# Mutating a nanobody against a Microbacterium protein tyrosine phosphatase

A tryptophan stands out on a mostly helical face of this Microbacterium protein tyrosine phosphatase, and the starting nanobody gathers several side chains around it. All structures and binding changes here are computed, reflecting how a prediction model judges each interface, and none is measured.

Target: MLDLDLSSLFRGGGNAEASPTIEILTVCTGNICRSPLAEQILRAALTPLDVEVSSAGTHALVDKPMTRESAKLAAAFGVPTADSKAHRARWLTELHLKGPDLVLAMSREHRSHVVALAPARVRSAFTVREFERLAKKVGDAEIRDEAEAAGADPHTRVRAALALLRAHRDDVDAPVDPADDDVVDPYRRSWDVYQQSATELAPGLAEVARVLRIALA

Starting nanobody: EVQLVESGGGLVQAGGSLRLSCAASGFTLSGAVVTWYRQAPGKEREWVAAIIGSDLTLYADSVKGRFTISRDNSKNTVYLQMNSLKPEDTAVYYCNVIRWSSSGGLDEYWGQGTQVTVSS

Predicted starting complex, target first:
Amino acid sequence: MLDLDLSSLFRGGGNAEASPTIEILTVCTGNICRSPLAEQILRAALTPLDVEVSSAGTHALVDKPMTRESAKLAAAFGVPTADSKAHRARWLTELHLKGPDLVLAMSREHRSHVVALAPARVRSAFTVREFERLAKKVGDAEIRDEAEAAGADPHTRVRAALALLRAHRDDVDAPVDPADDDVVDPYRRSWDVYQQSATELAPGLAEVARVLRIALA
Amino acid sequence: EVQLVESGGGLVQAGGSLRLSCAASGFTLSGAVVTWYRQAPGKEREWVAAIIGSDLTLYADSVKGRFTISRDNSKNTVYLQMNSLKPEDTAVYYCNVIRWSSSGGLDEYWGQGTQVTVSS
């Protein structure tokens, strides 16, 4: 029997290779209003791409479905009813934070919680409103050039695009009102507050979709 | 009596235009979320466009740039302007309205639909 290089066989056969799938995690408090809505909108918007989107809550109403109001808003965004019906709230853990290439917080408080729980995520955690402001400073050609320079690996391409956005953090003024970085919490509030919440998060999600479509092209 | 009535459908040649109306009676459309759907024979109902709040408008990729949703609160009506129509746009178009009831819950209303037929 030949004594083959078993280290090559074990590495090739037994090693876990990184998935090419880009992961996005959305975060709010209860995981029944804002973060599952954002999750489902992004999943629908990014469907042709190899992207997985999930959500969690900092103080989740574990195992509860989306509120009826948030599910109706998801439908208005074109989210399949099955996605909304399948949602069950889950408590954000440190393990949830190990995989995502991008963490989207619905508020500065949620982002602070994410960074406190997993400090390594500081470079990949944004509020959705902050993401909007930064991404609007960056053109399509800039994103494409940075992603192409990063090579073929989808994770390095996305990381390069996010680094491009972060480079503008010091150049972009903080909002005059800090609450301008927050998506309003609609839980137990009126239908117009739910609609306001959706209106506040939508532009940032559109920018996430734009950036990822270009980076992963 | 609460009603949603769609109108403005018809037969049009490819490249043509139609404007659909969704008129509410018995309640106001201000403060409502209004969504257009369509259903071709033998197919599932497809999301087309929505208007949320005062000015957030959303469109399916298949209609983006060709269709425009708008609201006229003075006429209590939502419109779907459909330009550059294609045979693939042939369907029954439905209006859906989600609004807050006086009792603090959500009411959902559907119109009966209006037929759009685009000939090649």

Numbering runs sequentially along each chain, without an antibody scheme. The tryptophan is target Trp191, which CDR3 meets along with the charged Arg68, Glu69 and Lys72. CDR1 and CDR2 converge on target Gln195, while CDR2 and framework Trp47 cover target Ala76 and Phe77. Below, mutated residues always belong to the nanobody and their contact partners to the target.

## 1. Ile52 to Met, Leu56 to His

Both mutations fall in CDR2, where Ile52 touches Leu73, Ala76, Phe77 and Gln195, and Leu56 lies against Phe77 and Ala202. The pair is predicted to weaken binding sharply, so the start remains the running best. The mutant cannot be placed reliably, though a polar histidine may suit this greasy patch poorly.

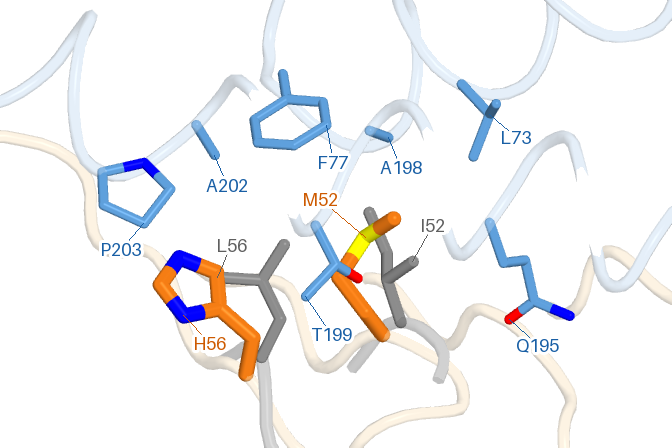
Ile52 to Met and Leu56 to His, with old side chains gray, new ones orange, and target residues including Phe77 and Ala202 blue. The close-ups each come from a single predicted structure, whose polar contacts are dashed; the text follows the consensus of the predictions, so the two can differ.

## 2. Val33 to Leu, Ile52 to Leu

Val33 in CDR1 rests against Trp191 and Gln195, and Ile52 spans from Phe77 to Gln195. This mutant is expected to be a much weaker binder and is dropped. Its pose is uncertain, but since both positions stay hydrophobic, shape is the likelier problem: leucine branches farther from the backbone.

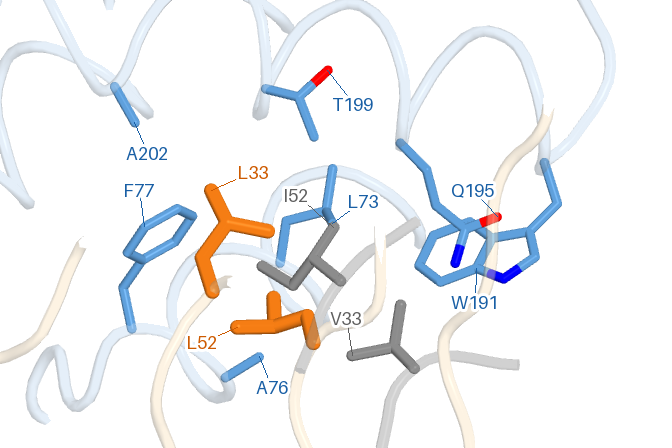
Val33 to Leu and Ile52 to Leu near target Phe77, Trp191 and Gln195.

## 3. Leu56 to Glu, Ile98 to Tyr

Leu56 covers Phe77 and Ala202, while CDR3's Ile98 contacts Lys72 and Trp191 and hydrogen-bonds to the latter through its backbone. Predicted binding is far weaker, and neither mutation is kept. Without a dependable pose, the charge beside Phe77 and the bulk beside Trp191 are only suspects.

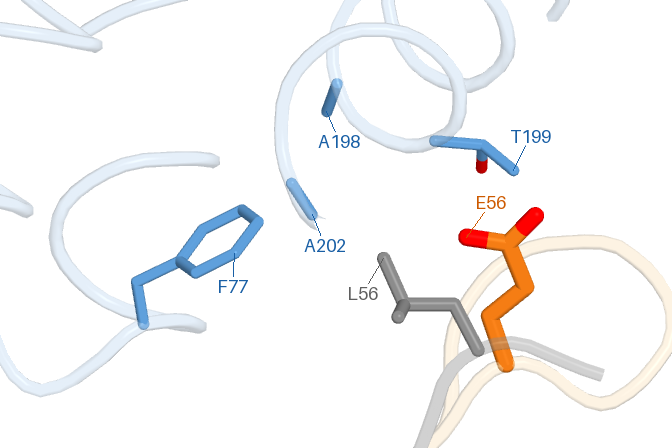
Leu56 to Glu, overlaid on the earlier pose, near target Phe77 and Ala202.

## 4. Val33 to Phe, Gly53 to Asp, Leu106 to Asp

Val33 touches Trp191 and Gln195, and the Gly53 backbone hydrogen-bonds to Gln195. Leu106 in CDR3 meets Arg68, Glu69, Lys72 and Trp191, with a backbone hydrogen bond to Arg68. These mutations are predicted to weaken binding greatly and are discarded. No trustworthy complex emerges; crowding at 33 or an acid near Glu69 could contribute.

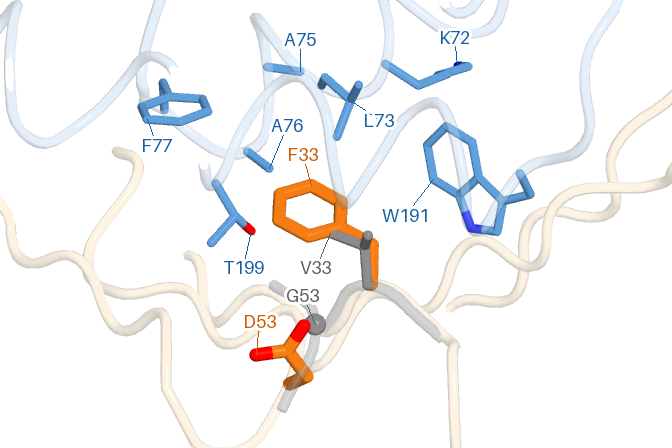
Val33 to Phe and Gly53 to Asp, overlaid on the earlier pose, with target Ala76, Trp191 and Thr199.

## 5. Ile52 to Val, Asp107 to Glu

Ile52 reaches Leu73, Ala76, Phe77 and Gln195, whereas Asp107 in CDR3 has no consistent partner. The mutant is expected to be a stronger binder and becomes the running best. Val52 retains only Gln195, and Glu107 makes no lasting contact, so the contacts do not explain the gain. A smaller branched side chain may fit more easily, but neither mutation is tested alone.

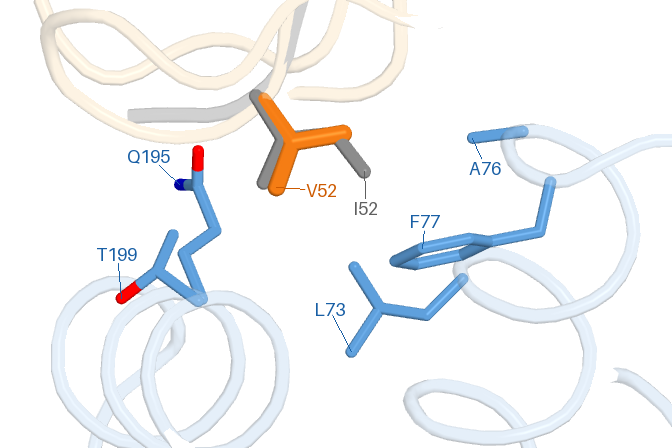
Ile52 to Val among target Leu73, Ala76, Phe77 and Gln195.

## 6. Val52 to Met, Leu58 to His

Val52 touches Gln195, and Leu58, also in CDR2, leans on Phe77. Much weaker binding is predicted, and the running best stands. Met52 reaches Leu73 and Phe77, His58 keeps Phe77, and the new contacts elsewhere include a hydrogen bond from nanobody Ser54 to Thr199. However, nanobody Leu56 leaves Phe77 and Ala202, and Ile98 loses its backbone bond to Trp191, suggesting a costly shift across the interface.

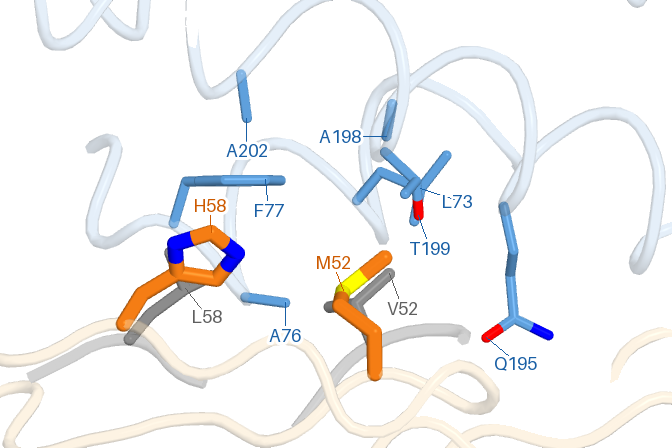
Val52 to Met and Leu58 to His beside target Leu73, Phe77 and Gln195.

## 7. Ala32 to Pro, Thr35 to Leu, Leu106 to Ser

In CDR1, Ala32 grazes Trp191 and Gln195, and Thr35 just brushes Ala76. Leu106 now lies against Arg68, Glu69 and Trp191. The combination is predicted to weaken binding severely and is set aside. Its placement is unresolved, but serine would offer Trp191 little nonpolar surface, and proline could distort CDR1.

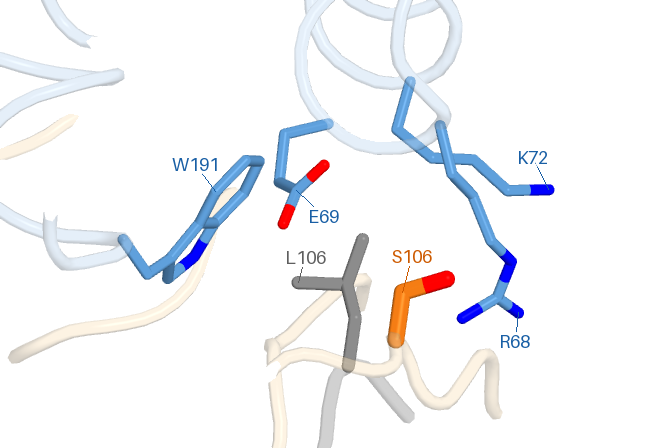
Leu106 to Ser, overlaid on the earlier pose, near target Arg68, Glu69 and Trp191.

## 8. Val52 to Phe, Leu58 to Glu

Val52 sits against Gln195 and Leu58 against Phe77. A far weaker binder is expected, so both stay as they were. The model settles on no clear arrangement. A ring may be too large at 52, and a carboxylate would be costly to bury against Phe77.

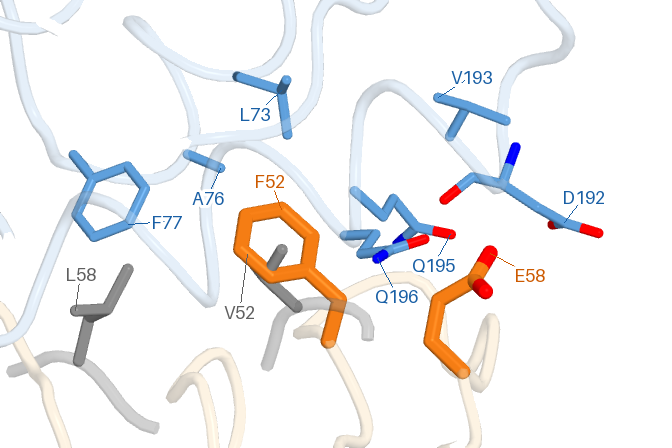
Val52 to Phe and Leu58 to Glu with target Phe77, Asp192 and Gln195.

## 9. Val33 to Ser, Trp100 to Ile

Val33 and CDR3's Trp100 both contact Trp191, and Val33 also meets Gln195. Replacing them is predicted to weaken binding substantially, and the mutant is dropped. Ser33 hydrogen-bonds to Gln195 through backbone and side chain but leaves Trp191. Ile100 still touches Trp191, yet nanobody Ile98 loses its backbone bond there. The added polar contacts apparently cannot offset a looser hold on the tryptophan.

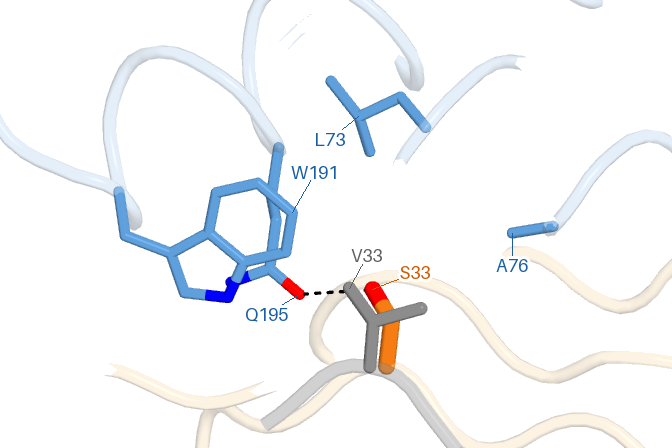
Val33 to Ser near target Trp191 and Gln195.

## 10. Ser30 to Arg, Leu58 to Ile, Trp100 to Glu

Ser30 in CDR1 has no regular partner, Leu58 touches Phe77, and Trp100 touches Trp191. Together these mutations are predicted to strengthen binding, and all three join the running best. Arg30 remains unengaged, Ile58 keeps Phe77, and Glu100 contacts Ser190 and Trp191, hydrogen-bonding to the Trp191 backbone. Nanobody Leu106 gives up its packing against Arg68 but keeps the hydrogen bond. The new Glu100 bond plausibly helps, although its share cannot be separated.

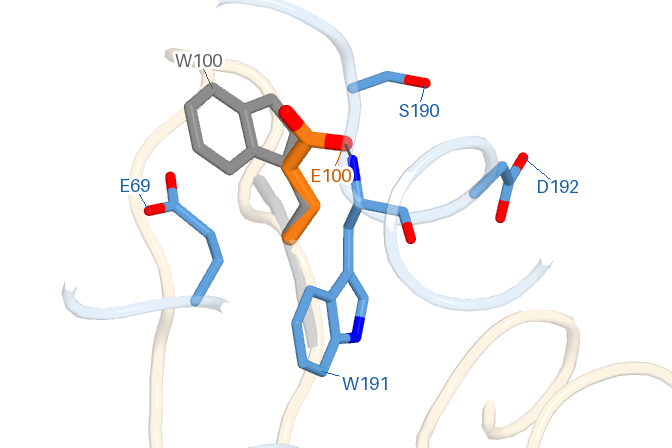
Trp100 to Glu beside target Ser190, Trp191 and Asp192.

## 11. Thr35 to Asn, Leu56 to Val, Leu106 to Trp

Thr35 skims Ala76, Leu56 now covers Phe77, Thr199 and Ala202, and Leu106 rests on Glu69 and Trp191. Binding is predicted to be much weaker, leaving the running best unchanged. The pose is doubtful; valine may fall short at 56, or tryptophan may overfill 106.

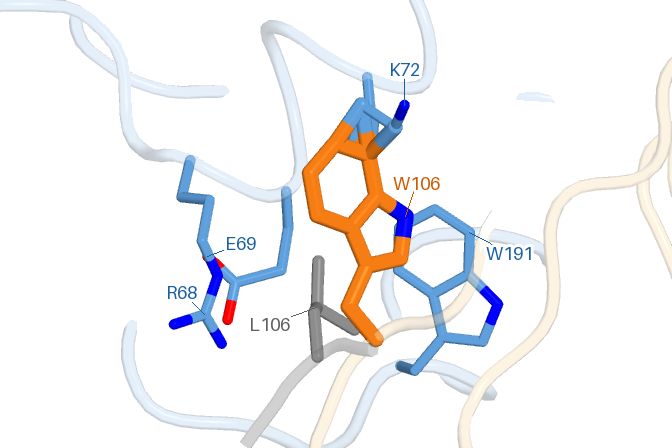
Leu106 to Trp near target Arg68, Glu69, Lys72 and Trp191.

## 12. Ile58 to Pro, Leu106 to Pro, Glu108 to Tyr

Ile58 contacts Phe77, the Leu106 backbone bonds to Arg68, and Glu108 in CDR3 forms a salt bridge with Lys72. Expected to be a far weaker binder, this mutant is discarded. No reliable contacts can be read, but tyrosine cannot replace the charge, and prolines could reshape both loops.

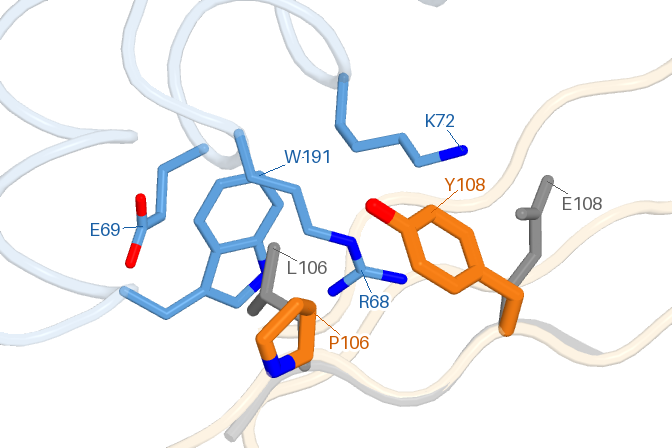
Leu106 to Pro and Glu108 to Tyr, overlaid on the earlier pose, with target Arg68, Lys72 and Trp191.

## 13. Gly31 to Arg, Ala50 to Lys, Leu106 to Val

The Gly31 backbone in CDR1 hydrogen-bonds to Gln195, Ala50 in CDR2 faces Ala76, and Leu106 touches Glu69 and Trp191. The set is predicted to weaken binding drastically and is not kept. The geometry is uncertain, though long charged side chains probably fit badly where such small residues approach the target.

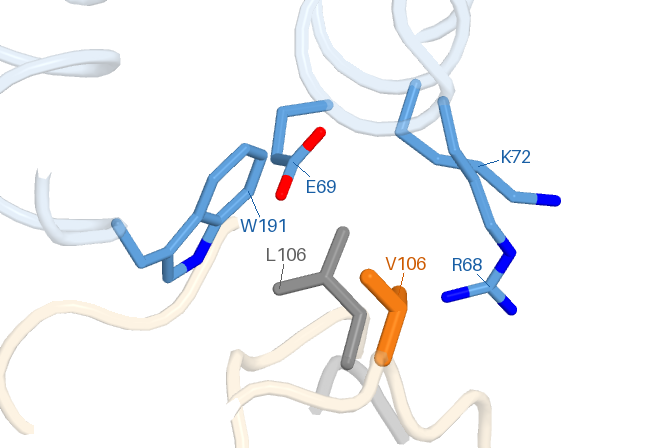
Leu106 to Val, overlaid on the earlier pose, near target Glu69 and Trp191.

## 14. Leu56 to Ile, Ile98 to Met, Leu106 to Arg

Leu56 meets Phe77, Thr199 and Ala202, while Ile98 and Leu106 both lie against Trp191. The prediction is for a much weaker binder, so the running best holds. No convincing pose shows why, but arginine would bring positive charge near target Arg68 and Lys72.

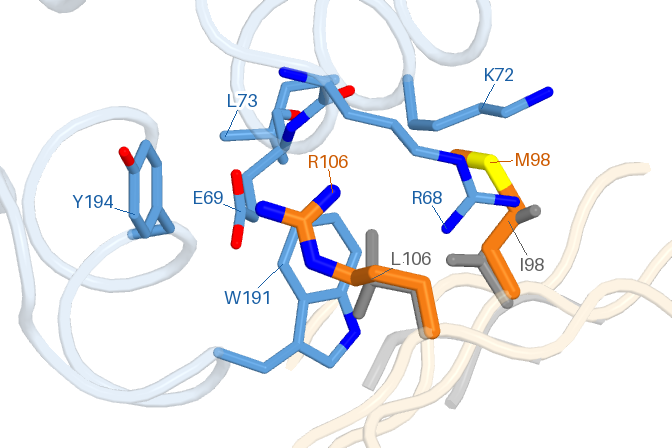
Ile98 to Met and Leu106 to Arg, overlaid on the earlier pose, with target Arg68, Lys72 and Trp191.

## 15. Gly31 to Asp, Val33 to Asp

Gly31 bonds to Gln195 through its backbone, and Val33 contacts Gln195 and Trp191. The aspartates are predicted to weaken binding greatly and are dropped. The complex is poorly defined, but burying acids near Trp191 and the acidic Asp192 is probably unfavorable.

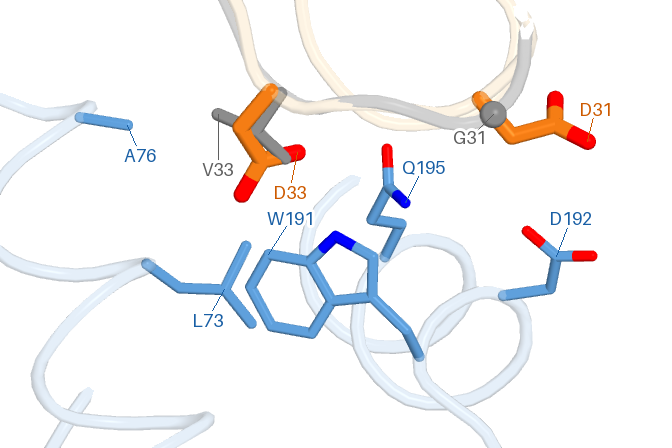
Gly31 to Asp and Val33 to Asp, overlaid on the earlier pose, near target Trp191, Asp192 and Gln195.

## The final design and what the target favors

The overall best is mutant 10, carrying Ser30 to Arg, Ile52 to Val, Leu58 to Ile, Trp100 to Glu and Asp107 to Glu. Its interface is confidently modelled, and it is expected to be a much stronger binder than the start.

Final nanobody: EVQLVESGGGLVQAGGSLRLSCAASGFTLRGAVVTWYRQAPGKEREWVAAIVGSDLTIYADSVKGRFTISRDNSKNTVYLQMNSLKPEDTAVYYCNVIRESSSGGLEEYWGQGTQVTVSS

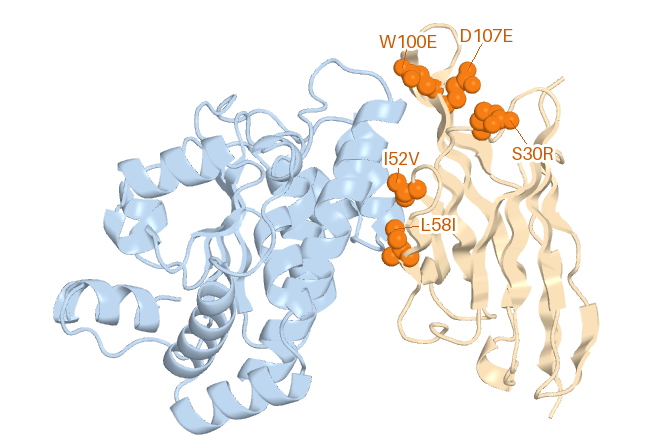
The final complex, with the target pale blue, the nanobody pale orange and side chains that differ from the start as orange spheres.

The predictions favor surrounding target Trp191 with aliphatic side chains, here Val33, Ile98 and Leu106, with Glu100 reaching its backbone. Target Gln195 takes backbone hydrogen bonds from Gly31 and Gly53, beside a compact, beta-branched Val52. The target's Ala76 and Phe77 patch suits a small Ala50 and hydrophobic Trp47, Leu56 and Ile58, while target Lys72 pairs with an acid at 108.

They disfavor mutants that put charges on the hydrophobic contacts, enlarge positions 31, 33, 50 or 52, introduce prolines into the loops, or replace Leu106. Because every mutant combines mutations, each preference at a single position remains an inference.